Interviewer: How does a binder grip a site made largely of loops, where an exposed tryptophan and sulfur-containing side chains lie among polar backbone groups? That is the problem posed by this thioredoxin domain-containing protein from lampreys (Petromyzontidae).

The target, possibly one domain of the protein, is: VTFYFSSQSDFDEIKGCAGSRLIILFFTAKWCGPCQQIKEPYHTMAEKEEYNAVFCEVDVDEAADLLSSFGINCMPTFVFFKDGIQLEKLEGGSQGNLRKRIEKYE

The starting nanobody is: QVQLQESGGGLVQAGDSLRLSCAASGRTSGIVAMGWFRQAPGKEREFVAASNGINYLKDSVKGRFTISRNNAKNTVYLQMNSLKPEDTAVYYCVALARGSGSSDGDNFYTMYWGQGTQVTVSS

In silico complex, binder last:
């Protein structure tokens, strides 16, 4: 299941609920073609429950201030958190790279 | 590198129209989308409109604002009609351009921002 949020307080709540699970933040916009292309694969990964991870989505059109909060300069960007620590920002829409990182950090 | 320069802002009265322009220069061949965000004093920056061949507008400005692009000139326009005092803000141009940095073959777009142009609508 994919979680949507638009504020820092929403993210703080997700961090509290995730426990020790990996948190993935997918920064996207409707007008970003590569973002739209990886969206269905991302949702499919979340639905298959193959990974010990919390899948989140941030639509920058609804949450533009989060771009500066997380230092997002490219789209799509995936941010990986675990145990309150940001592990990596992965720029780009490669399914293979995304899967590798999820497997590495989960 | 892409540089964005906005123009067309100013002081107008409620009900007036303004047309904002944003011209891109530098490495413009990779630009795939352009658009507009705005930020009113003391408020969060918010999306207004963008175009990547398909036009996207914030619901609250539909029917009053339109977005268009001239790709040959790397310019995006925001036509703002029936302006209201709540439209007062700094309007920022944004562009998405293909990234040049990934060695993994990833598609990503770098976001570039203009310095903004002030629009003030008095009652």
């Amino acid at each position: 299941v994919t979680f949507y949020f638009s504020s820092q307080s929403d993210f703080d709540e997700i961090k509290g609920c995730a426990g020790s699970r990996l948190i993935i933040l997918f920064f996207t916009a409707k007008w970003c073609g590569p973002c739209q292309q990886i969206k269905e694969p991302y949702h499919t990964m979340a639905e298959k429950e193959e990974y010990n991870a919390v899948f989140c989505e941030v639509d920058v059109d609804e949450a533009a201030d989060l771009l500066s909060s997380f230092g997002i300069n490219c789209m799509p960007t995936f941010v990986f958190f675990k145990d309150g620590i940001q592990l990596e920002k992965l720029e780009g829409g490669s399914q293979g790279n995304l899967r590798k990182r999820i497997e590495k950090y989960e | 590198q892409v540089q964005l320069q906005e123009s067309g802002g100013g002081l107008v009265q409620a009900g007036d129209s303004l047309r904002l322009s944003c011209a891109a220069s530098g490495r413009t061949s990779g630009i795939v989308a352009m658009g507009w965000f705005r930020q009113a004093p003391g408020k969060e920056r918010e999306f207004v409109a963008a175009s990547n061949g398909i036009n996207y507008l914030k619901d609250s400005v539909k029917g009053r604002f339109t977005i268009s692009r001239n790709n040959a000139k790397n310019t995006v326009y925001l036509q703002m009609n029936s302006l209201k005092p709540e439209d007062t803000a700094v309007y920022y141009c944004v562009a998405l351009a293909r990234g040049s940095g990934s060695s993994d073959g990833d598609n990503f777009y770098t976001m570039y921002w203009g310095q903004g142009t002030q629009v003030t609508v008095s009652s």

Designer: It has to cover greasy surface while giving buried polar groups hydrogen-bond partners. All structures and binding effects here are computed, not measured. Numbering runs sequentially along each chain, without an antibody scheme.

Interviewer: Each design is compared with the best so far, the incumbent. What does Met111Trp do in CDR3?

Designer: Met111 lies against target Leu67, Ile72, Asn73, Cys74 and Met75, and its backbone hydrogen-bonds to that of Asn73. The predicted effect is negative. Tryptophan keeps that bond and reaches target Trp31 and Val60, but leaves Ile72 and Cys74. A rigid ring probably follows this surface less well than a flexible chain.

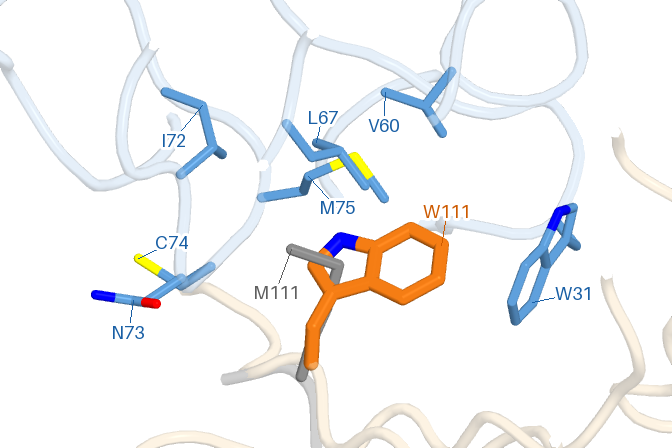
Met111Trp, with the old side chain gray, the new one orange and target residues blue, including Trp31, Ile72 and Met75. Here and below, any dashes link polar atoms that lie close in one sampled model; only those that persist from model to model count as bonds in the text.

Interviewer: And Phe108Tyr with Tyr109Ile, in the same loop?

Designer: Phe108 touches target Cys74 and Gly92, while Tyr109 meets target Pro34 and pairs backbones with Met75. The modelled interface holds level, so the incumbent stays. Tyr108 loses Gly92, and Ile109 adds packing against target Cys32 and Met75, changes that may offset each other.

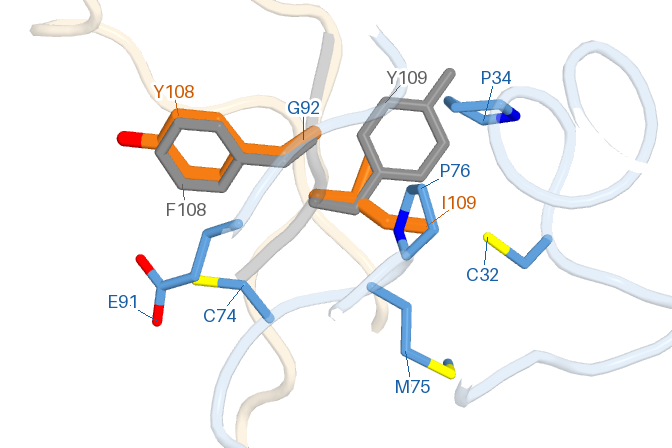
Phe108Tyr and Tyr109Ile near target Cys32, Pro34, Cys74 and Met75.

Interviewer: What about Thr110Glu next door?

Designer: Thr110 only grazes target Asn73 and Cys74. The predicted effect is neutral, and the edit is dropped. Glutamate rests against Cys74, but its charge finds no evident partner.

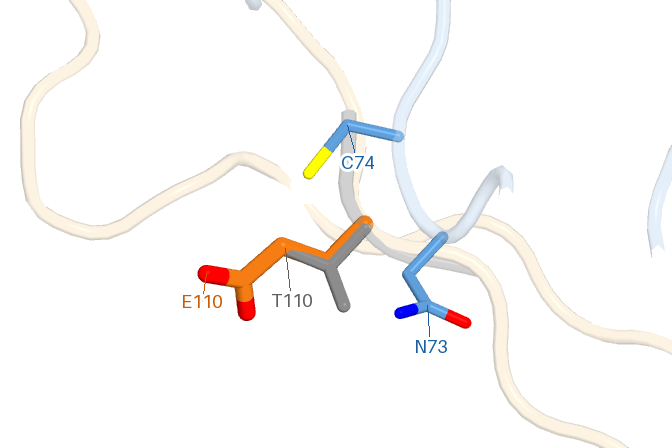
Thr110Glu beside target Asn73 and Cys74.

Interviewer: How does Leu96Phe with Phe108Val fare?

Designer: Leu96, also in CDR3, spans target Trp31, Cys32 and Met75, while Phe108 covers target Cys74 and Gly92. The prediction is about the same, so neither edit is kept. Phe96 retains only Trp31, and Val108 trades Gly92 for target Met75 and Glu91. A gain at one position could be masking a loss at the other.

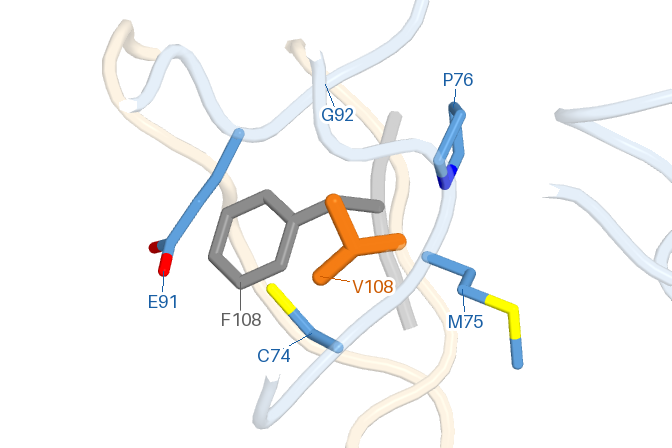
Phe108Val among target Cys74, Met75, Glu91 and Gly92.

Interviewer: What happens with Asp106Asn?

Designer: This CDR3 aspartate sits against target Gly92 and Ser94 and hydrogen-bonds to Asn97. The modelled interface improves, making this the incumbent. Asparagine keeps the packing and bonds instead to the target backbone at Gly93 and Ser94. Its amide can donate hydrogen bonds as well as accept them, which plausibly suits exposed backbone better than a carboxylate does.

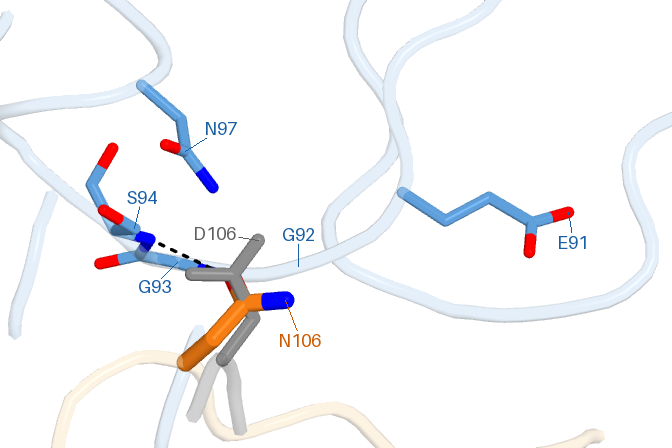
Asp106Asn with target Gly92, Gly93, Ser94 and Asn97.

Interviewer: And Ala50Met together with Met111Gln?

Designer: Ala50 in CDR2 touches target Trp31, and Met111 covers the patch around target Leu67 and Ile72. The predicted effect is strongly negative. Met50 still meets Trp31, but Gln111 gives up target Leu67, Ile72 and Cys74, and binder Ala33 and Leu96 also lose contacts. Polarity at 111 or crowding at 50 could be responsible; this design cannot separate them.

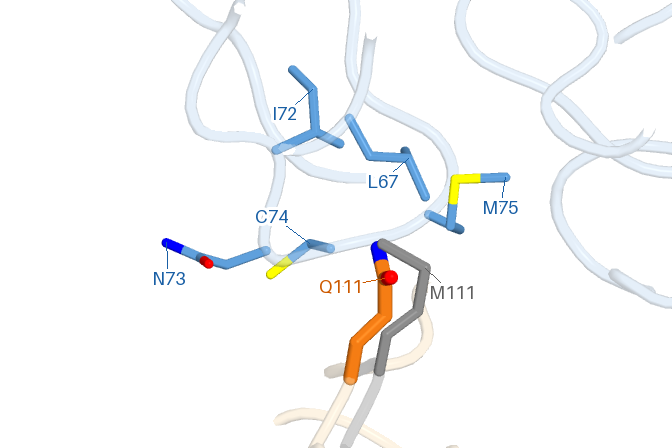
Met111Gln against target Leu67, Ile72, Asn73, Cys74 and Met75.

Interviewer: What comes of Leu96Val with Gly105Ser?

Designer: Leu96 bridges target Trp31, Cys32 and Met75, whereas Gly105 in CDR3 just brushes target Gly93 and Ser94. The modelled interface deteriorates. Ser105 remains peripheral, Val96 reaches only Trp31, and binder Ala33, Phe37 and Ala50 come away from that tryptophan. Valine may be too short, although the edits are not separated here.

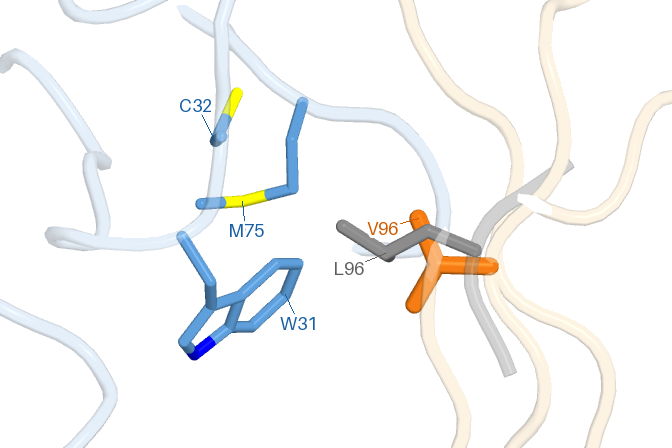
Leu96Val beside target Trp31, Cys32 and Met75.

Interviewer: What about Ala50Pro?

Designer: Ala50 is part of the cradle around target Trp31. The modelled interface deteriorates sharply. Proline makes no lasting target contact, and binder Ala33 and Tyr56 lose Trp31 too. With its constrained ring and no backbone NH, proline probably distorts the strand supporting the cradle.

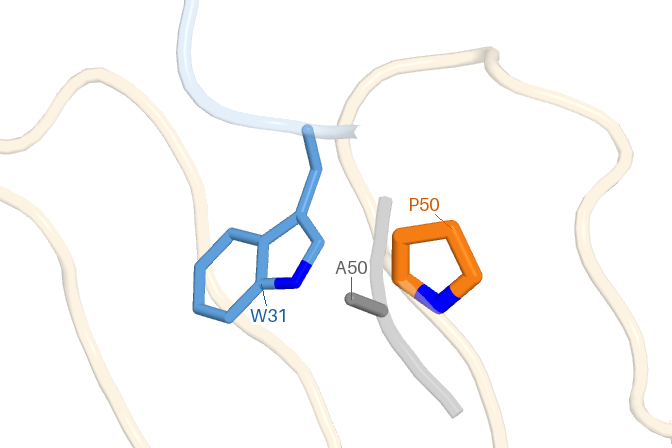
Ala50Pro and target Trp31.

Interviewer: How do Asn107Arg and Phe108Trp behave in CDR3?

Designer: Asn107 touches target Pro34 and pairs backbones with Gly93, while Phe108 lies on target Cys74 and Gly92. The predicted effect is neutral, leaving the incumbent in place. Both larger residues make the same contacts as before, so their extra bulk seems to go unused.

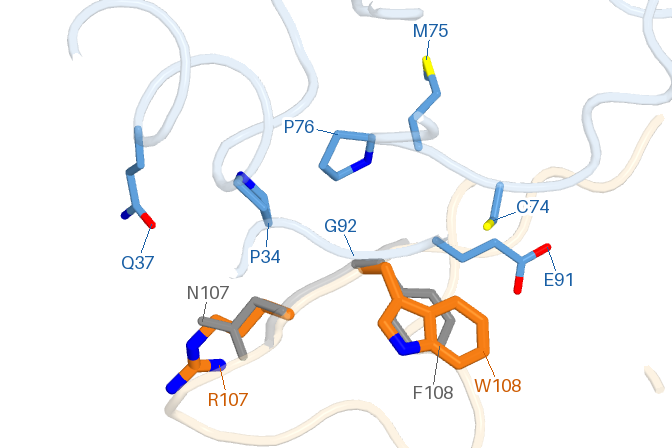
Asn107Arg and Phe108Trp near target Pro34, Gln37, Cys74 and Gly92.

Interviewer: And Ile54Asn with Tyr109Leu?

Designer: Ile54 in CDR2 has no persistent target contact. Tyr109 now touches target Cys32 and Pro34, with its backbone bonded to Met75. The predicted effect is positive, and both edits carry forward. Leu109 keeps the same partners and Asn54 stays off the target, so the contacts explain neither the gain nor which edit supplies it.

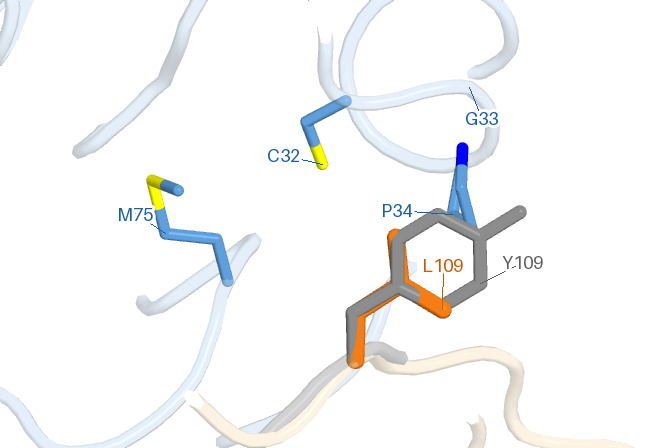
Tyr109Leu with target Cys32, Gly33, Pro34 and Met75.

Interviewer: What does Leu96Phe do on its own?

Designer: Leu96 still links target Trp31, Cys32 and Met75. Here the predicted effect is negative. Phenylalanine holds only Trp31, which loses contact with binder Ala33, Phe37 and Val94. The ring probably fits this junction poorly. In the earlier neutral pairing, Phe108Val may have compensated, though the surrounding sequence also differed.

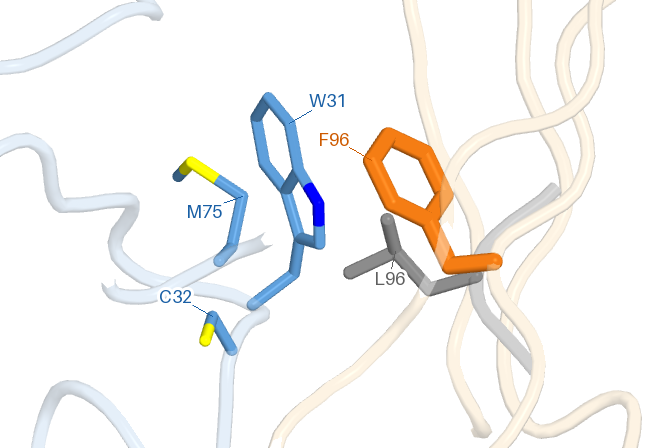
Leu96Phe against target Trp31, Cys32 and Met75.

Interviewer: What follows from Ala33Glu with Asn106Asp?

Designer: Ala33 in CDR1 touches target Trp31. Asn106 lies along target Gly92 and Ser94, bonding to the backbone of Glu91, Gly93 and Ser94. There is a large deterioration in the modelled interface. Glu33 still meets Trp31, but binder Asn52 and Val94 stop packing there, and Asp106 has no stable hold on the target. Aspartate did make contact in the starting design, so the reversion may not be the whole cause. A charge beside the tryptophan plausibly contributes.

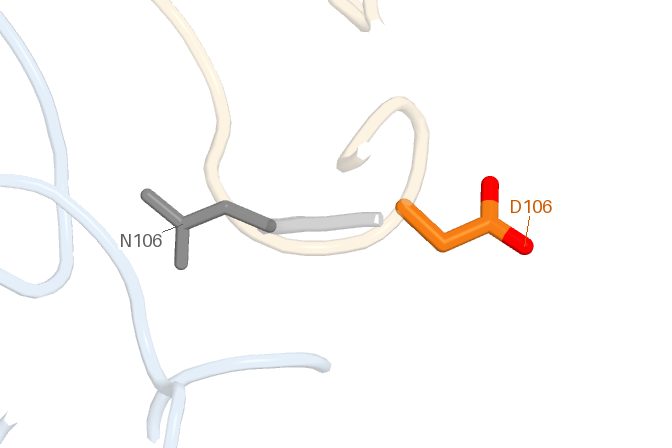
Asn106Asp, with the old binder laid onto the new pose and no target residue near enough to draw.

Interviewer: And Ala50Val?

Designer: Ala50 rests against target Trp31. The modelled interface comes out about even, and alanine stays. Valine keeps that contact, although binder Ala33, Phe37 and Val94 lose theirs with Trp31. The same losses accompany Leu96Phe alone, which suggests that its penalty has more to do with leaving target Cys32 and Met75.

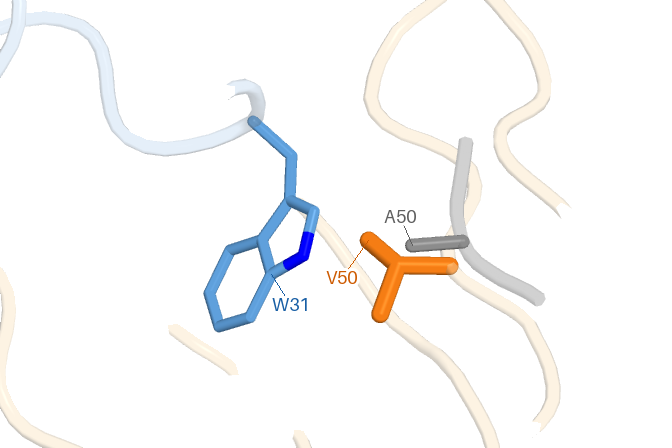
Ala50Val beside target Trp31.

Interviewer: How does Asn107Pro with Phe108Ile fare?

Designer: Asn107 meets target Pro34 and the Gly93 backbone, and in this incumbent Phe108 touches only target Cys74. The modelled interface improves, and both edits are kept. Pro107 preserves the backbone bond and adds packing against Gly93, while Ile108 reaches target Cys74, Glu91 and Gly92. Binder Asn106 loses its bond to Glu91, and Leu109 leaves target Cys32. Proline may steady the loop while isoleucine fits more closely, but neither can take the credit alone.

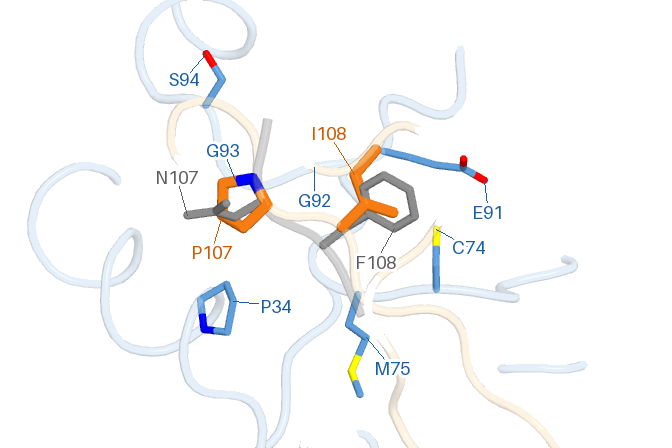
Asn107Pro and Phe108Ile among target Pro34, Cys74, Glu91, Gly92 and Gly93.

Interviewer: What about Leu96Tyr with Leu109Glu?

Designer: Leu96 contacts target Trp31, Cys32 and Met75, and Leu109 contacts target Pro34 and the Met75 backbone. The predicted effect is negative by a wide margin. Glu109 keeps its partners and adds Cys32, but Tyr96 retains only Trp31, from which binder Ala33, Phe37 and Phe47 separate. An ill-fitting ring and a charge on nonpolar surface are both plausible causes.

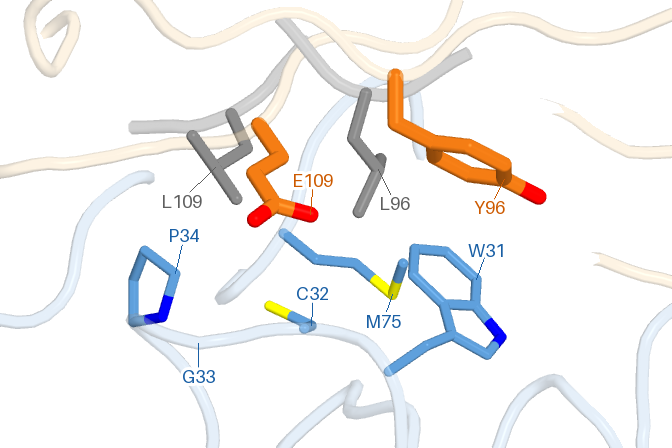
Leu96Tyr and Leu109Glu near target Trp31, Cys32, Pro34 and Met75.

Interviewer: And Gly105Ser by itself?

Designer: Gly105 skims target Gly93 and Ser94. The prediction is essentially unchanged, so glycine stays. Serine makes equally faint contact. This points to Leu96Val as the likelier liability in their earlier pairing.

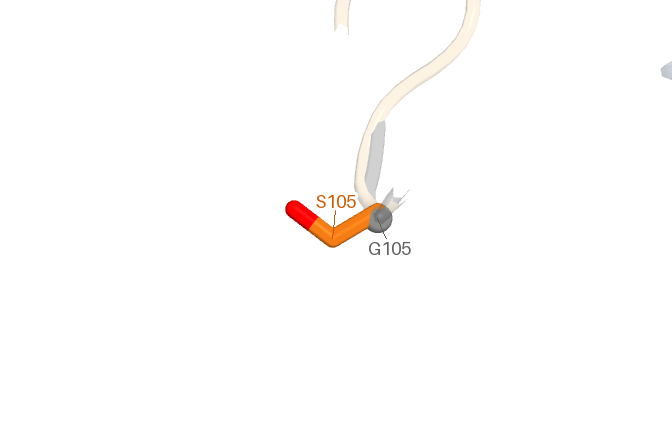
Gly105Ser, with no target residue close enough to show.

Interviewer: Which design is best overall?

Designer: The one carrying Ile54Asn, Asp106Asn, Asn107Pro, Phe108Ile and Tyr109Leu. Its modelled interface improves greatly on the start and is predicted with confidence.

Its sequence is: QVQLQESGGGLVQAGDSLRLSCAASGRTSGIVAMGWFRQAPGKEREFVAASNGNNYLKDSVKGRFTISRNNAKNTVYLQMNSLKPEDTAVYYCVALARGSGSSDGNPILTMYWGQGTQVTVSS

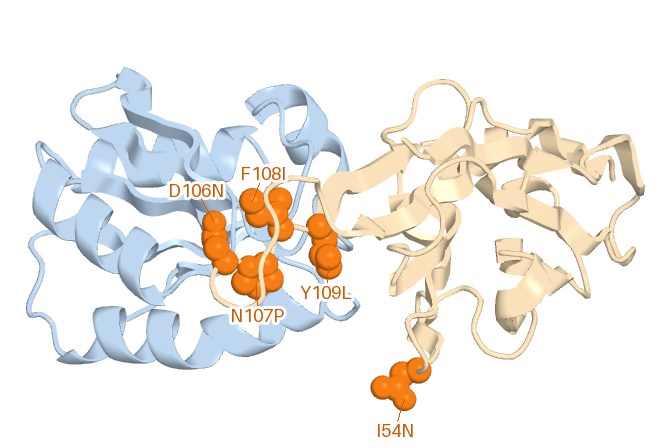
The whole final complex, with the target pale blue, the binder pale orange and side chains that differ from the start as orange spheres.

Interviewer: So what does this target want from a binder?

Designer: The predictions favor a largely nonpolar cradle for target Trp31, built from binder Ala33, Phe37, Phe47, Ala50, Tyr56, Val94 and Leu96, with Asn52 bonding to the tryptophan's backbone. Position 50 suits a small residue such as alanine or valine. Leucine at 96 is the only residue tried there that also reaches target Cys32 and Met75, and flexible methionine at 111 fits the patch around target Leu67 and Ile72.

They also favor a CDR3 whose backbone at 107, 109 and 111 pairs with target Gly93, Met75 and Asn73. Along it, the preferred combination is a neutral amide at 106, proline and isoleucine at 107 and 108, and leucine at 109, which arrives together with Asn54. Binder positions 105 and 110 appear indifferent to the edits tried.

The predictions argue against proline at 50, tryptophan at 111 and aromatic or shorter residues at 96. Less certainly, because the evidence comes from paired edits, they also disfavor methionine at 50, glutamine at 111 and negative charge at 33 or 109.